User: Here are the two chains.
Target, phenylacetic acid degradation protein from Hyphomonadaceae (possibly one domain of it): MTAMTARVRFDGRQEFANPAGYVQGGFLSAMLDDTMGMLAAVKMKGRAMPSTIDLHTTFVRPVRVGEIEVAARIRNVGRQIIFADAVLFDKRGKEAARSLASLAINPMKAPAK
Starting binder, a 77-residue minibinder: ETVFEAVVDDDGNEFDVTITRERDGDRKVLRVRIESNNPGNGSVDETVPVDDDDEKVLEFRVRNKDNGDEFYFRVRV

The two are predicted to dock like this:
């Protein structure tokens, strides 16, 4: 079983927040998706470019403006689909959201040498 | 000022990505560094100009010179 992980720090900017100072869920979902997508792309080693088919995000607690950290892992690499999950932490290190994703494997042409 | 950090581990083949906001003379730039623990992989140390009102999507590629594997990094800043 292959260990495949990524850990990313994002700036949870005021521009992403509602007037109450909480980062909007759509931006949190994008951070989770970006992290899983980057990890999947690295796994493909240039042979394919993954694209997200499904993204299911559960929001556990509100996230204030500040540092955000996402930890993602590959769960499984099938013939056509990569399965990944990720957890998002607020600036205090508390889990605030999590996602499951399916990513389509889209073959790429072999690069010229 | 660091605006993005990532550590990606592909079975012990590690990549460290750092993006910092810096000045290059009179302009603001993002400096992108990608380093790996594997000497066969290349590295990235590049600067990208910053527009005032922009969210930017940056894409970088690291290639392993020994086997030709390519590692794509797509970063939204």
């Amino acid at each position: 079983m292959t260990a495949m992980t990524a850990r990313v720090r994002f700036d949870g900017r005021q521009e992403f927040a509602n007037p109450a100072g909480y980062v909007q869920g759509g931006f949190l979902s994008a951070m989770l998706d970006d992290t899983m997508g980057m990890l999947a792309a690295v796994k493909m080693k240039g042979r394919a470019m993954p694209s997200t088919i499904d993204l299911h995000t559960t929001f556990v607690r509100p996230v204030r403006v500040g540092e955000i950290e996402v930890a993602a892992r590959i769960r499984n690499v099938g013939r056509q689909i990569i399965f990944a999950d990720a957890v998002l932490f607020d600036k205090r290190g508390k889990e605030a959201a999590r996602s499951l994703a399916s990513l389509a494997i889209n073959p790429m042409k072999a690069p010229a040498k | 000022e660091t605006v993005f950090e990532a550590v990606v581990d592909d079975d012990g083949n590690e990549f460290d990505v750092t993006i910092t906001r810096e000045r290059d003379g009179d302009r603001k730039v993002l400096r992108v560094r990608i380093e790996s623990n594997n000497p066969g992989n290349g590295s990235v140390d590049e600067t990208v100009p910053v527009d005032d009102d922009d969210e930017k999507v940056l894409e970088f590629r690291v290639r392993n010179k020994d086997n030709g594997d390519e590692f794509y990094f797509r970063v939204r800043v």
Where do they meet?

Advisor: The binder's first strand lies along the target strand from Met4 to Asp11. Binder Glu5, Val7 and Asp9 make backbone H-bonds to target Arg9, Arg7 and Thr5. Binder Val8, Phe15, Phe71 and Phe73 cover a greasy patch on a target helix, around Met38 and Val42. Charged residues ring it: binder Glu5 pairs with target Arg9, Asp10 with Lys45, Asp69 with Arg47, and Arg76 with Asp34. Every structure and ranking discussed here is a model's prediction, not a laboratory measurement, so whether any design really binds is unknown.

User: Start with Val8Phe/Asp69Tyr/Tyr72Leu. What did those residues do?

Advisor: Val8 sits in strand 1 against the target's Ala6, Met38 and Val42. In strand 6, Asp69 lies on Lys45 and forms a salt bridge with Arg47, while Tyr72 covers Gly46 and Met49. The variant is a poorer predicted binder, so the start remains the best design so far. Phe8 adds contact with target Leu39, but Leu72 loses Gly46, and Tyr69 keeps only Lys45. A likely factor is that tyrosine has no charge to pair with Arg47, though the three edits can't be separated.

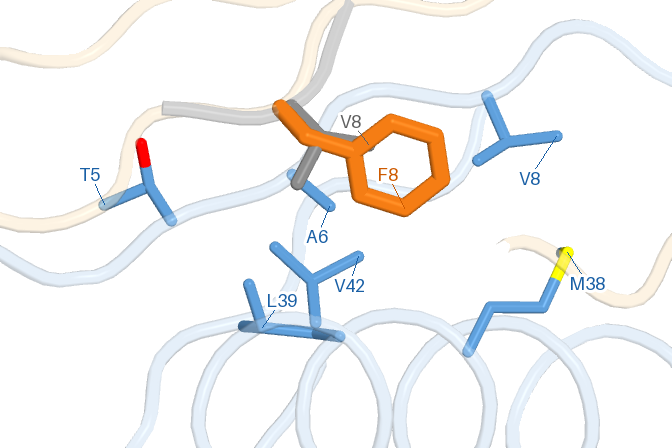
Val8Phe, with the old side chain gray, the new one orange and the target's residues blue, including Met38, Leu39 and Val42. Only one of the repeated predictions is pictured each time, with dashes for its possible hydrogen bonds; the text goes by what most predictions agree on, which may be fewer bonds.

User: What about Asp10Glu/Arg63Gln?

Advisor: Asp10, in strand 1, rests on the target's Met4 and forms a salt bridge with Lys45. Arg63, in strand 5, only grazes Lys113. Predicted binding is greatly reduced, and the model no longer places the binder with confidence. Glutamate keeps aspartate's negative charge, so lost charge at position 10 doesn't explain this, and the contacts offer no other reason.

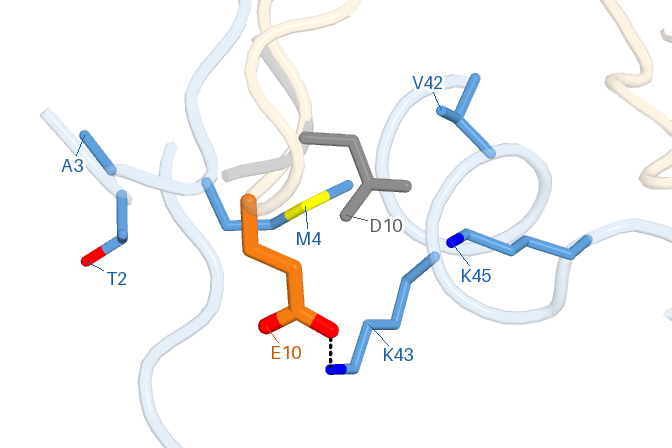
Asp10Glu, shown with the target's Met4, Val42, Lys43 and Lys45.

User: Next, Asp9Leu/Arg74Tyr, on the same starting design.

Advisor: Asp9 makes a backbone H-bond to target Thr5, and Arg74, in strand 6, just reaches Met38. This variant is predicted to bind far more weakly. Leu9 keeps the backbone bond and Tyr74 gains Ala41, but binder Phe15 loses Val42 and Asp10 loses its salt bridge with Lys45. Asp69 switches its own from Arg47 to Lys45. Possibly a greasy leucine is ill suited to a spot where the side chain finds no greasy partner.

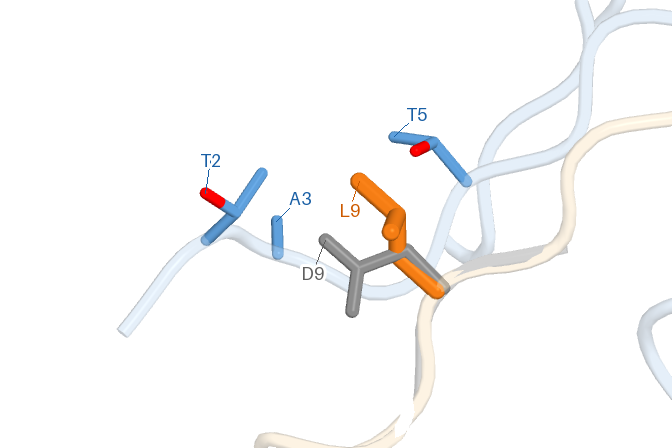
Asp9Leu, shown with the target's Thr2, Ala3 and Thr5.

User: And Asp10Glu again, this time as Asp10Glu/Asp11Gly?

Advisor: Asp11 sits in the loop after strand 1. It touches target Thr2 and bonds to the backbone of Ala3 twice over, through its own backbone and through its side chain. Asp10 has the Met4 and Lys45 contacts described before. The variant ranks worse. Glu10 holds both contacts and adds Val42 and Lys43, whereas Gly11 keeps only the backbone bond. Glycine has no side chain to make the other one, which probably contributes.

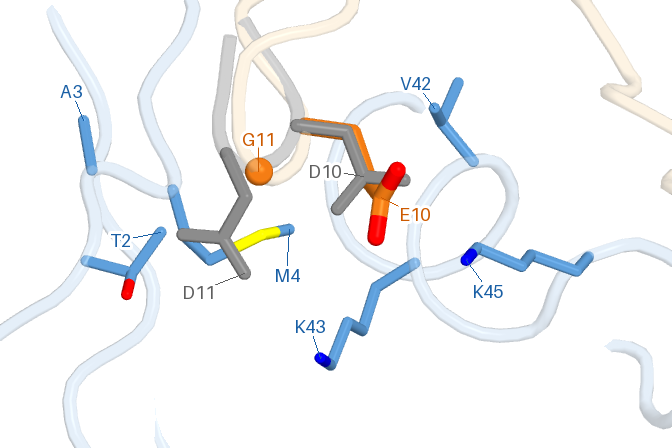
Asp10Glu/Asp11Gly, shown with the target's Thr2, Ala3, Met4 and Lys45.

User: Try Phe4Pro/Arg74Leu.

Advisor: Phe4, near the start of strand 1, leans on the target's Val8; Arg74 again just reaches Met38. Computed binding goes down sharply, with no trustworthy placement of the binder. Proline generally fits poorly within a strand, which may be part of the cause, but Arg74Leu came with it.

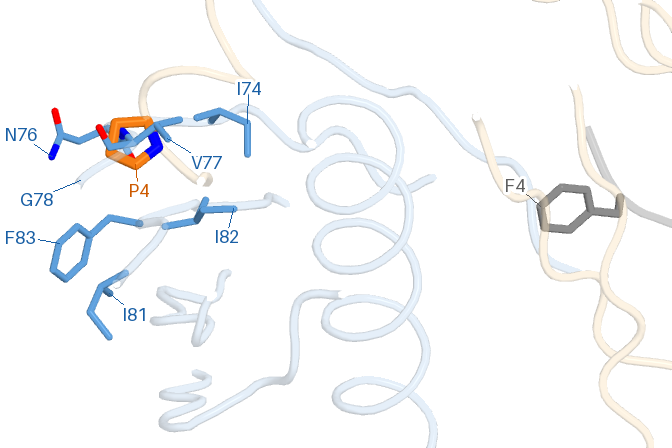
Phe4Pro, laid onto the earlier design's pose, with the target's Ile74, Val77, Ile81 and Phe83 among the residues drawn.

User: Asp9Glu/Phe71Ile?

Advisor: Asp9 contributes its backbone bond to Thr5, and Phe71, in strand 6, covers the target's Val42 and Lys45. The variant ranks far worse. Glu9 keeps the backbone bond, but Ile71 reaches only Val42, and Phe15 loses its own contact there. The smaller, non-aromatic isoleucine plausibly covers less of the target, though that alone may not account for so large a drop.

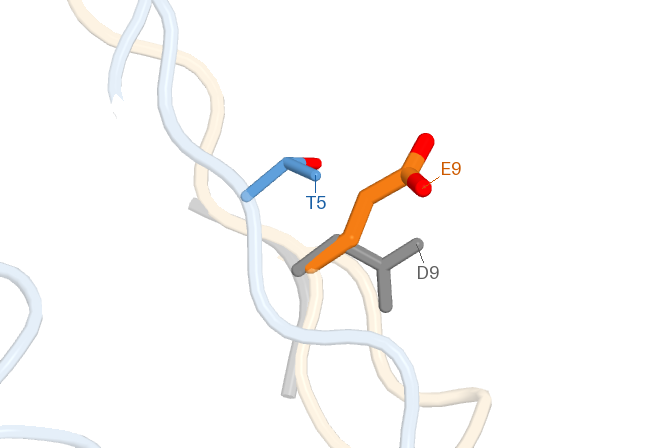
Asp9Glu, shown with the target's Thr5.

User: Now Asp9Asn/Asp10Val, which removes two negative charges side by side.

Advisor: At stake are the Asp9 backbone bond to Thr5 and the Asp10 contacts with Met4 and Lys45. Predicted binding is essentially unchanged, so neither edit is carried forward. Asn9 keeps the backbone bond. Val10 gives up Met4 and the salt bridge but settles on Val42 and Lys43. Binder Asp11 now forms salt bridges with Lys43 and Lys45, which may make up for the lost charge.

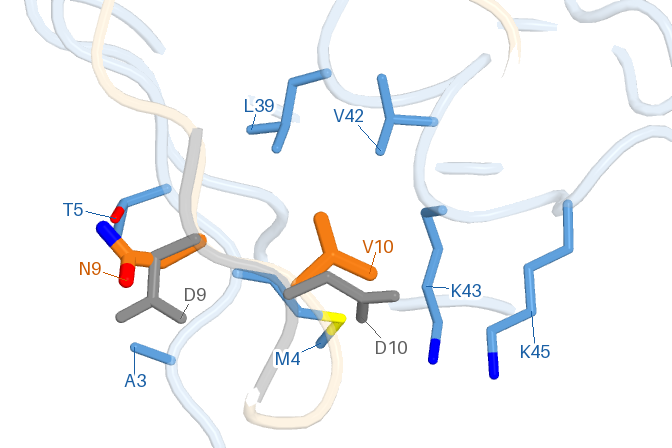
Asp9Asn/Asp10Val, shown with the target's Met4, Thr5, Val42, Lys43 and Lys45.

User: Phe4Leu/Asp54Gly/Phe71Tyr?

Advisor: Phe4 touches target Val8, Phe71 covers Val42 and Lys45, and Asp54 sits in a loop with no steady contact. This one is a better predicted binder. It becomes the best design so far, and all three edits are carried forward. Leu4 touches Phe10 as well as Val8, and Tyr71 keeps both of its contacts. Elsewhere, binder Val8 gains Leu39 and Tyr72 gains Met108. The added greasy contact probably helps, but no single edit can take the credit.

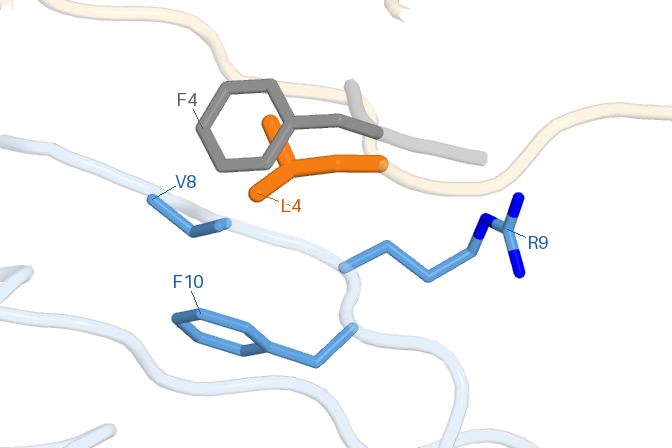
Phe4Leu, shown with the target's Val8, Arg9 and Phe10.

User: Building on that, Phe15Ser/Arg21Phe?

Advisor: Both lie in strand 2. Phe15 rests on the target's Val42, while Arg21 sits near Arg13, a like charge. The variant is predicted to bind more weakly. The binder shifts on the target, and neither new residue finds a steady contact. Serine is small and polar, so it likely can't replace phenylalanine against Val42. Removing the like charge at position 21 doesn't rescue the pair.

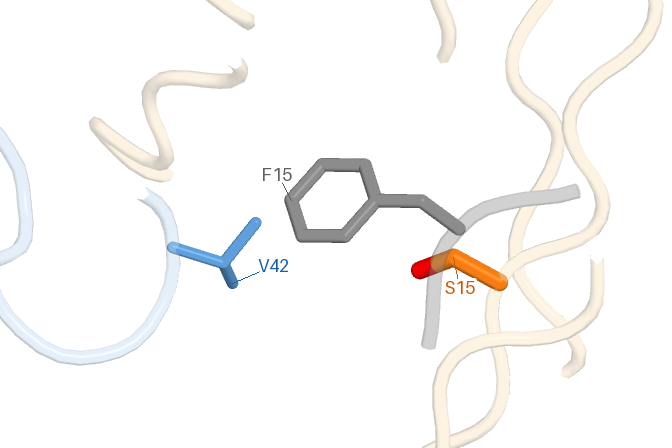
Phe15Ser, shown with the target's Val42.

User: Leu4Phe/Arg74Met/Arg76Gln?

Advisor: Leu4 touches target Val8 and Phe10, Arg74 skims Met38, and Arg76, in strand 6, forms a salt bridge with Asp34. Predicted binding is strongly reduced. Phe4 loses Phe10, Met74 changes little, and Gln76 has no steady contact. Glutamine is uncharged and can't form the salt bridge with Asp34, a reasonable suspect among three edits.

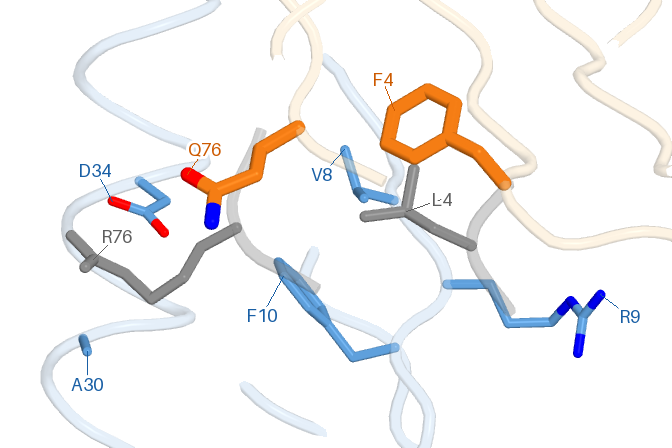
Leu4Phe and Arg76Gln, shown with the target's Val8, Phe10, Ala30 and Asp34.

User: Glu5Ile/Tyr71Glu/Tyr72Phe?

Advisor: Glu5 holds target Arg9 through both a backbone H-bond and a salt bridge. Tyr71 covers Val42 and Lys45, and Tyr72 covers Gly46, Met49 and Met108. The variant ranks far worse. The binder moves, and backbone bonding to Arg9 and Arg7 passes to binder Leu4 and Ala6. Ile5 touches Val8, Glu71 pairs with Lys45 but leaves Val42, and Phe72 loses both methionines. Isoleucine's lack of charge opposite Arg9 is one likely factor.

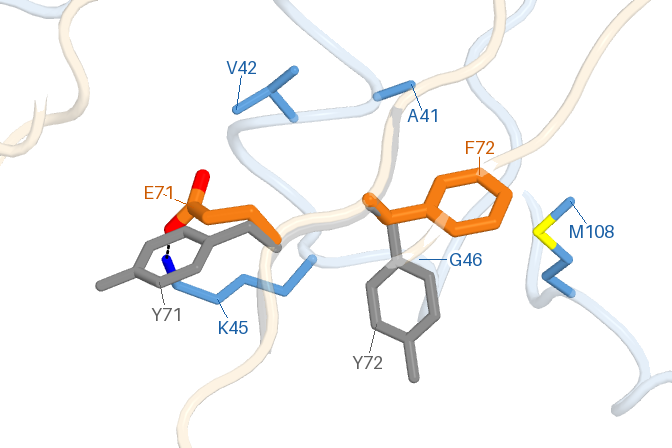
Tyr71Glu and Tyr72Phe, with the old binder laid onto the new pose and the target's Val42, Lys45, Gly46 and Met108 among the residues drawn.

User: Ala6Glu/Arg74Lys/Val75Leu?

Advisor: Ala6 lies against the target's Val8; Arg74 and Val75 make only slight contact with Met38. Computed binding falls steeply, and the pose can't be trusted. A larger, charged glutamate is probably unwelcome against greasy Val8, though the other two edits may share the blame.

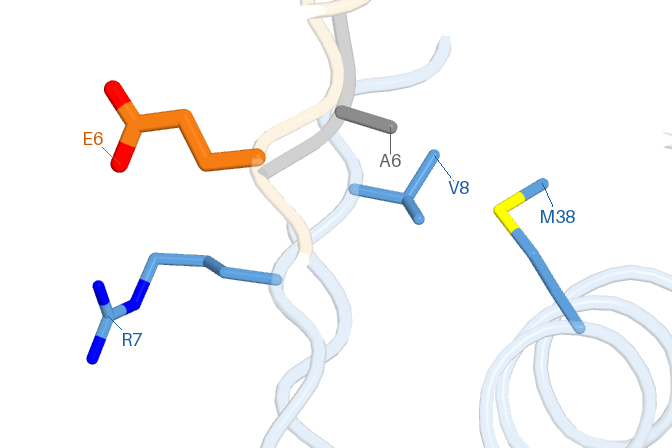
Ala6Glu, laid onto the earlier design's pose, with the target's Arg7, Val8 and Met38.

User: Leu4Ala/Phe15Asn/Arg74Trp?

Advisor: Here the contacts in question are Leu4 with target Val8 and Phe10, Phe15 with Val42, and the faint touch of Arg74 on Met38. The result is a much poorer predicted binder, without a reliable pose. Alanine is smaller than leucine and asparagine is polar, so the greasy contact likely shrinks at both positions.

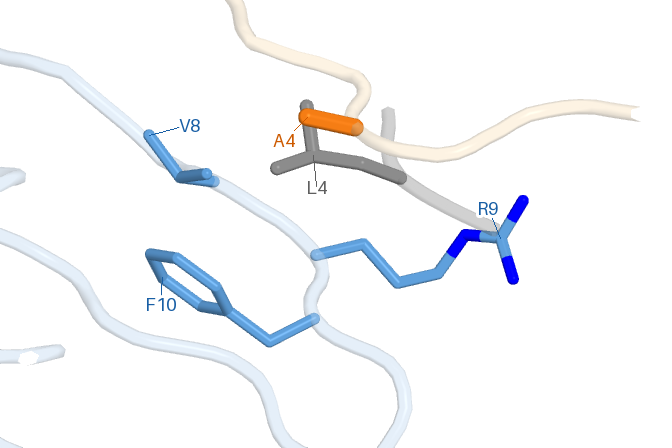
Leu4Ala, shown with the target's Val8, Arg9 and Phe10.

User: Val3Asn/Val7Tyr/Asp11His?

Advisor: Val3 and Val7 make backbone H-bonds to target Asp11 and Arg7. The binder's own Asp11 now only brushes the target's first four residues. The variant is predicted to bind far more weakly, again with no dependable placement. Without one, the contacts can't show which edit matters most.

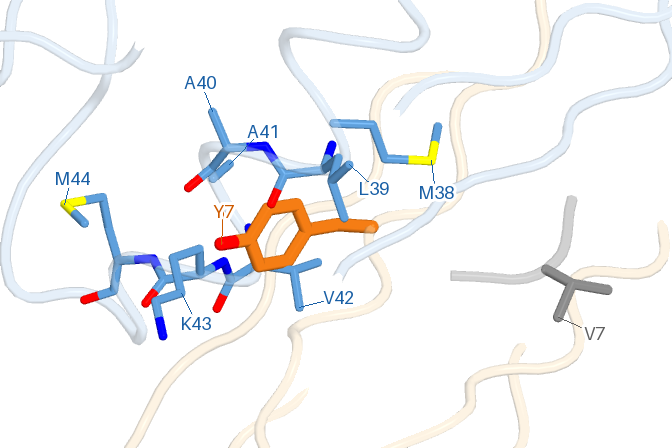
Val7Tyr, laid onto the earlier design's pose, with the target's Met38, Leu39, Val42 and Lys43 among the residues drawn.

User: Leu4Trp/Glu5Pro?

Advisor: Leu4 touches target Val8 and Phe10, and Glu5 has its backbone bond and salt bridge with Arg9. Predicted binding drops by a large margin, and the pose is unreliable. Proline carries no charge to pair with Arg9, a plausible contributor, but the bulkier Trp4 was changed alongside it.

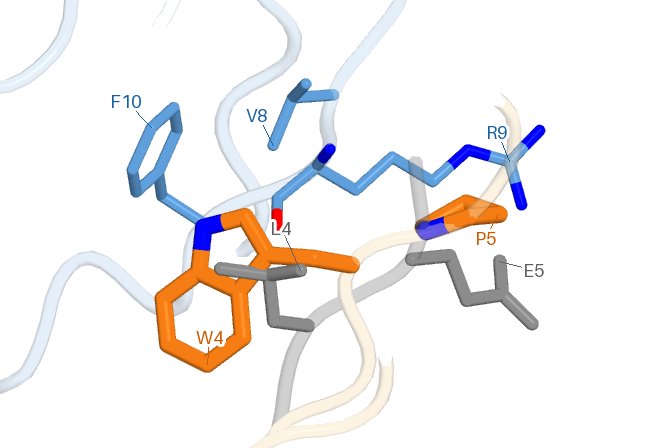
Leu4Trp/Glu5Pro, shown with the target's Val8, Arg9 and Phe10.

User: Val7Thr/Asp9Asn/Gly12Asp?

Advisor: Val7 and Asp9 bond through their backbones to target Arg7 and Thr5; Gly12, in the loop, has no steady contact. The variant ranks worse. Thr7 and Asn9 keep those bonds and Asp12 just reaches Lys45, while binder Asp10 loses its salt bridge with Lys45. The contacts don't reveal which edit is responsible.

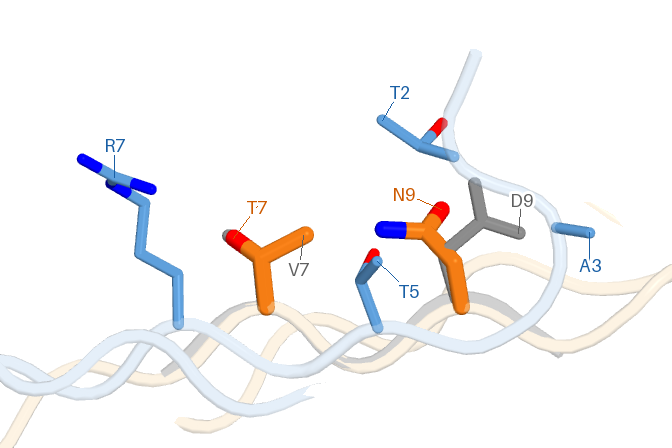
Val7Thr and Asp9Asn, shown with the target's Thr2, Ala3, Thr5 and Arg7.

User: Asp9Asn once more, now as Glu1Gly/Asp9Asn?

Advisor: Glu1, at the start of strand 1, sits near the target's Asp11, negative beside negative. Asp9 has its backbone bond to Thr5. Predicted binding is improved, so this becomes the best design so far and both edits are kept. Asn9 holds the backbone bond, and Gly1 makes no steady contact. Relief of the repulsion between like charges is the likeliest reason, though the pair wasn't split.

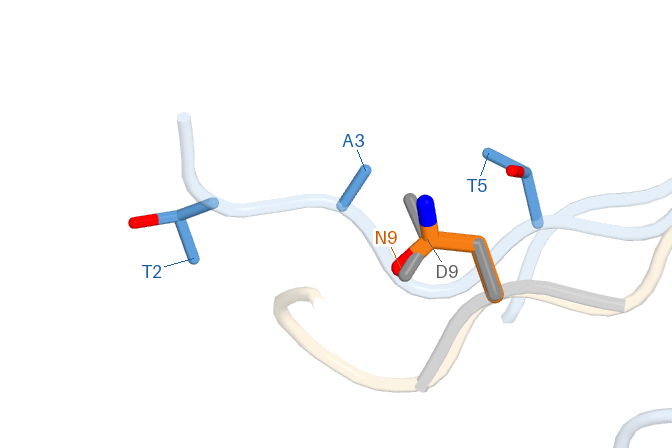
Asp9Asn, shown with the target's Thr2, Ala3 and Thr5.

User: Then Leu4Phe/Asn9Asp/Asn41Asp?

Advisor: Leu4 touches target Val8 and Phe10, Asn9 bonds through its backbone to Thr5, and Asn41 sits in a loop away from the target. The variant is a poorer predicted binder. Phe4 keeps both contacts and adds Met38, and Asp9 keeps the backbone bond, but binder Val8 loses Ala6. The contacts alone don't explain the decline.

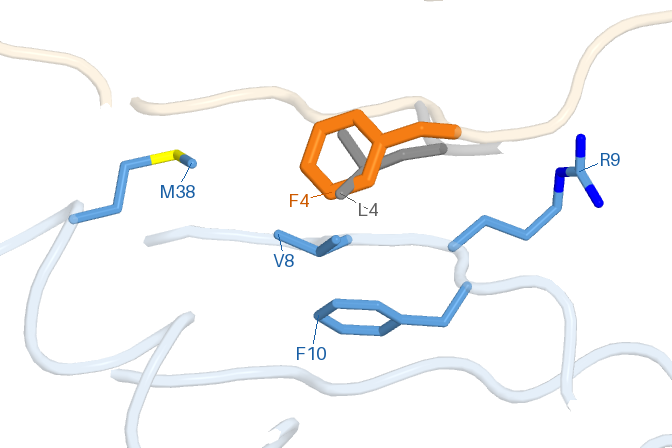
Leu4Phe, shown with the target's Val8, Arg9, Phe10 and Met38.

User: So which design comes out on top?

Advisor: The one carrying Glu1Gly, Phe4Leu, Asp9Asn, Asp54Gly and Phe71Tyr. It ranks far better than the start, and its modelled interface is confidently placed.
Best design overall: GTVLEAVVNDDGNEFDVTITRERDGDRKVLRVRIESNNPGNGSVDETVPVDDDGEKVLEFRVRNKDNGDEYYFRVRV

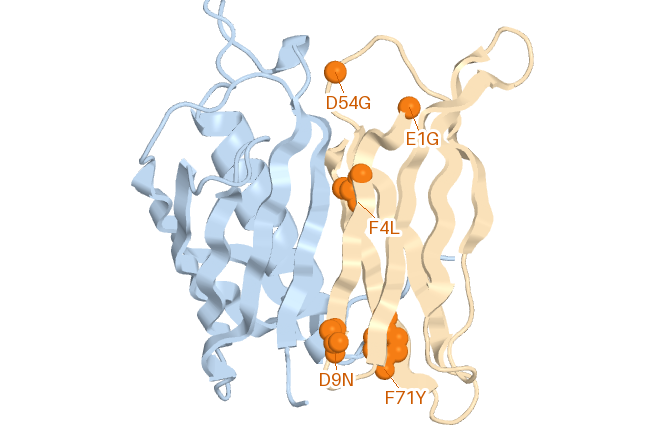
The whole final complex, target pale blue and binder pale orange, with the side chains that differ from the start as orange spheres.

User: What does this target want from a binder?

Advisor: The predictions favor a first strand that bonds backbone to backbone along the target's edge, with binder positions 3, 5, 7 and 9 facing target Asp11, Arg9, Arg7 and Thr5. Between them, they favor modest greasy side chains: leucine at 4, alanine at 6, valine at 8. Variants with proline, alanine, tryptophan or a return to phenylalanine at 4 all rank worse, always alongside other edits.

Around Met38 and Val42, they favor aromatics at 15, 71, 72 and 73, although 73 was never varied. Serine or asparagine at 15, and isoleucine or glutamate at 71, appear only in poorer variants.

Charge should complement the target: glutamate at 5 for Arg9, arginine at 76 for Asp34, and aspartate at 69 near Lys45. Aspartate at 10 also pairs with Lys45, but valine there, together with Asp9Asn, leaves the prediction unchanged, so that pair looks replaceable. Asparagine at 9 is in the best design, yet its other two variants are level or worse, so its own value is uncertain.

What to avoid, on these predictions, is negative charge near target Asp11, proline in the first strand, and polar or shrunken side chains over the greasy patch. Arg74 is best left alone: every variant that changes it ranks far worse, for reasons its slight contact doesn't explain. Since nearly all edits came in groups, these are leanings to test singly, not rules.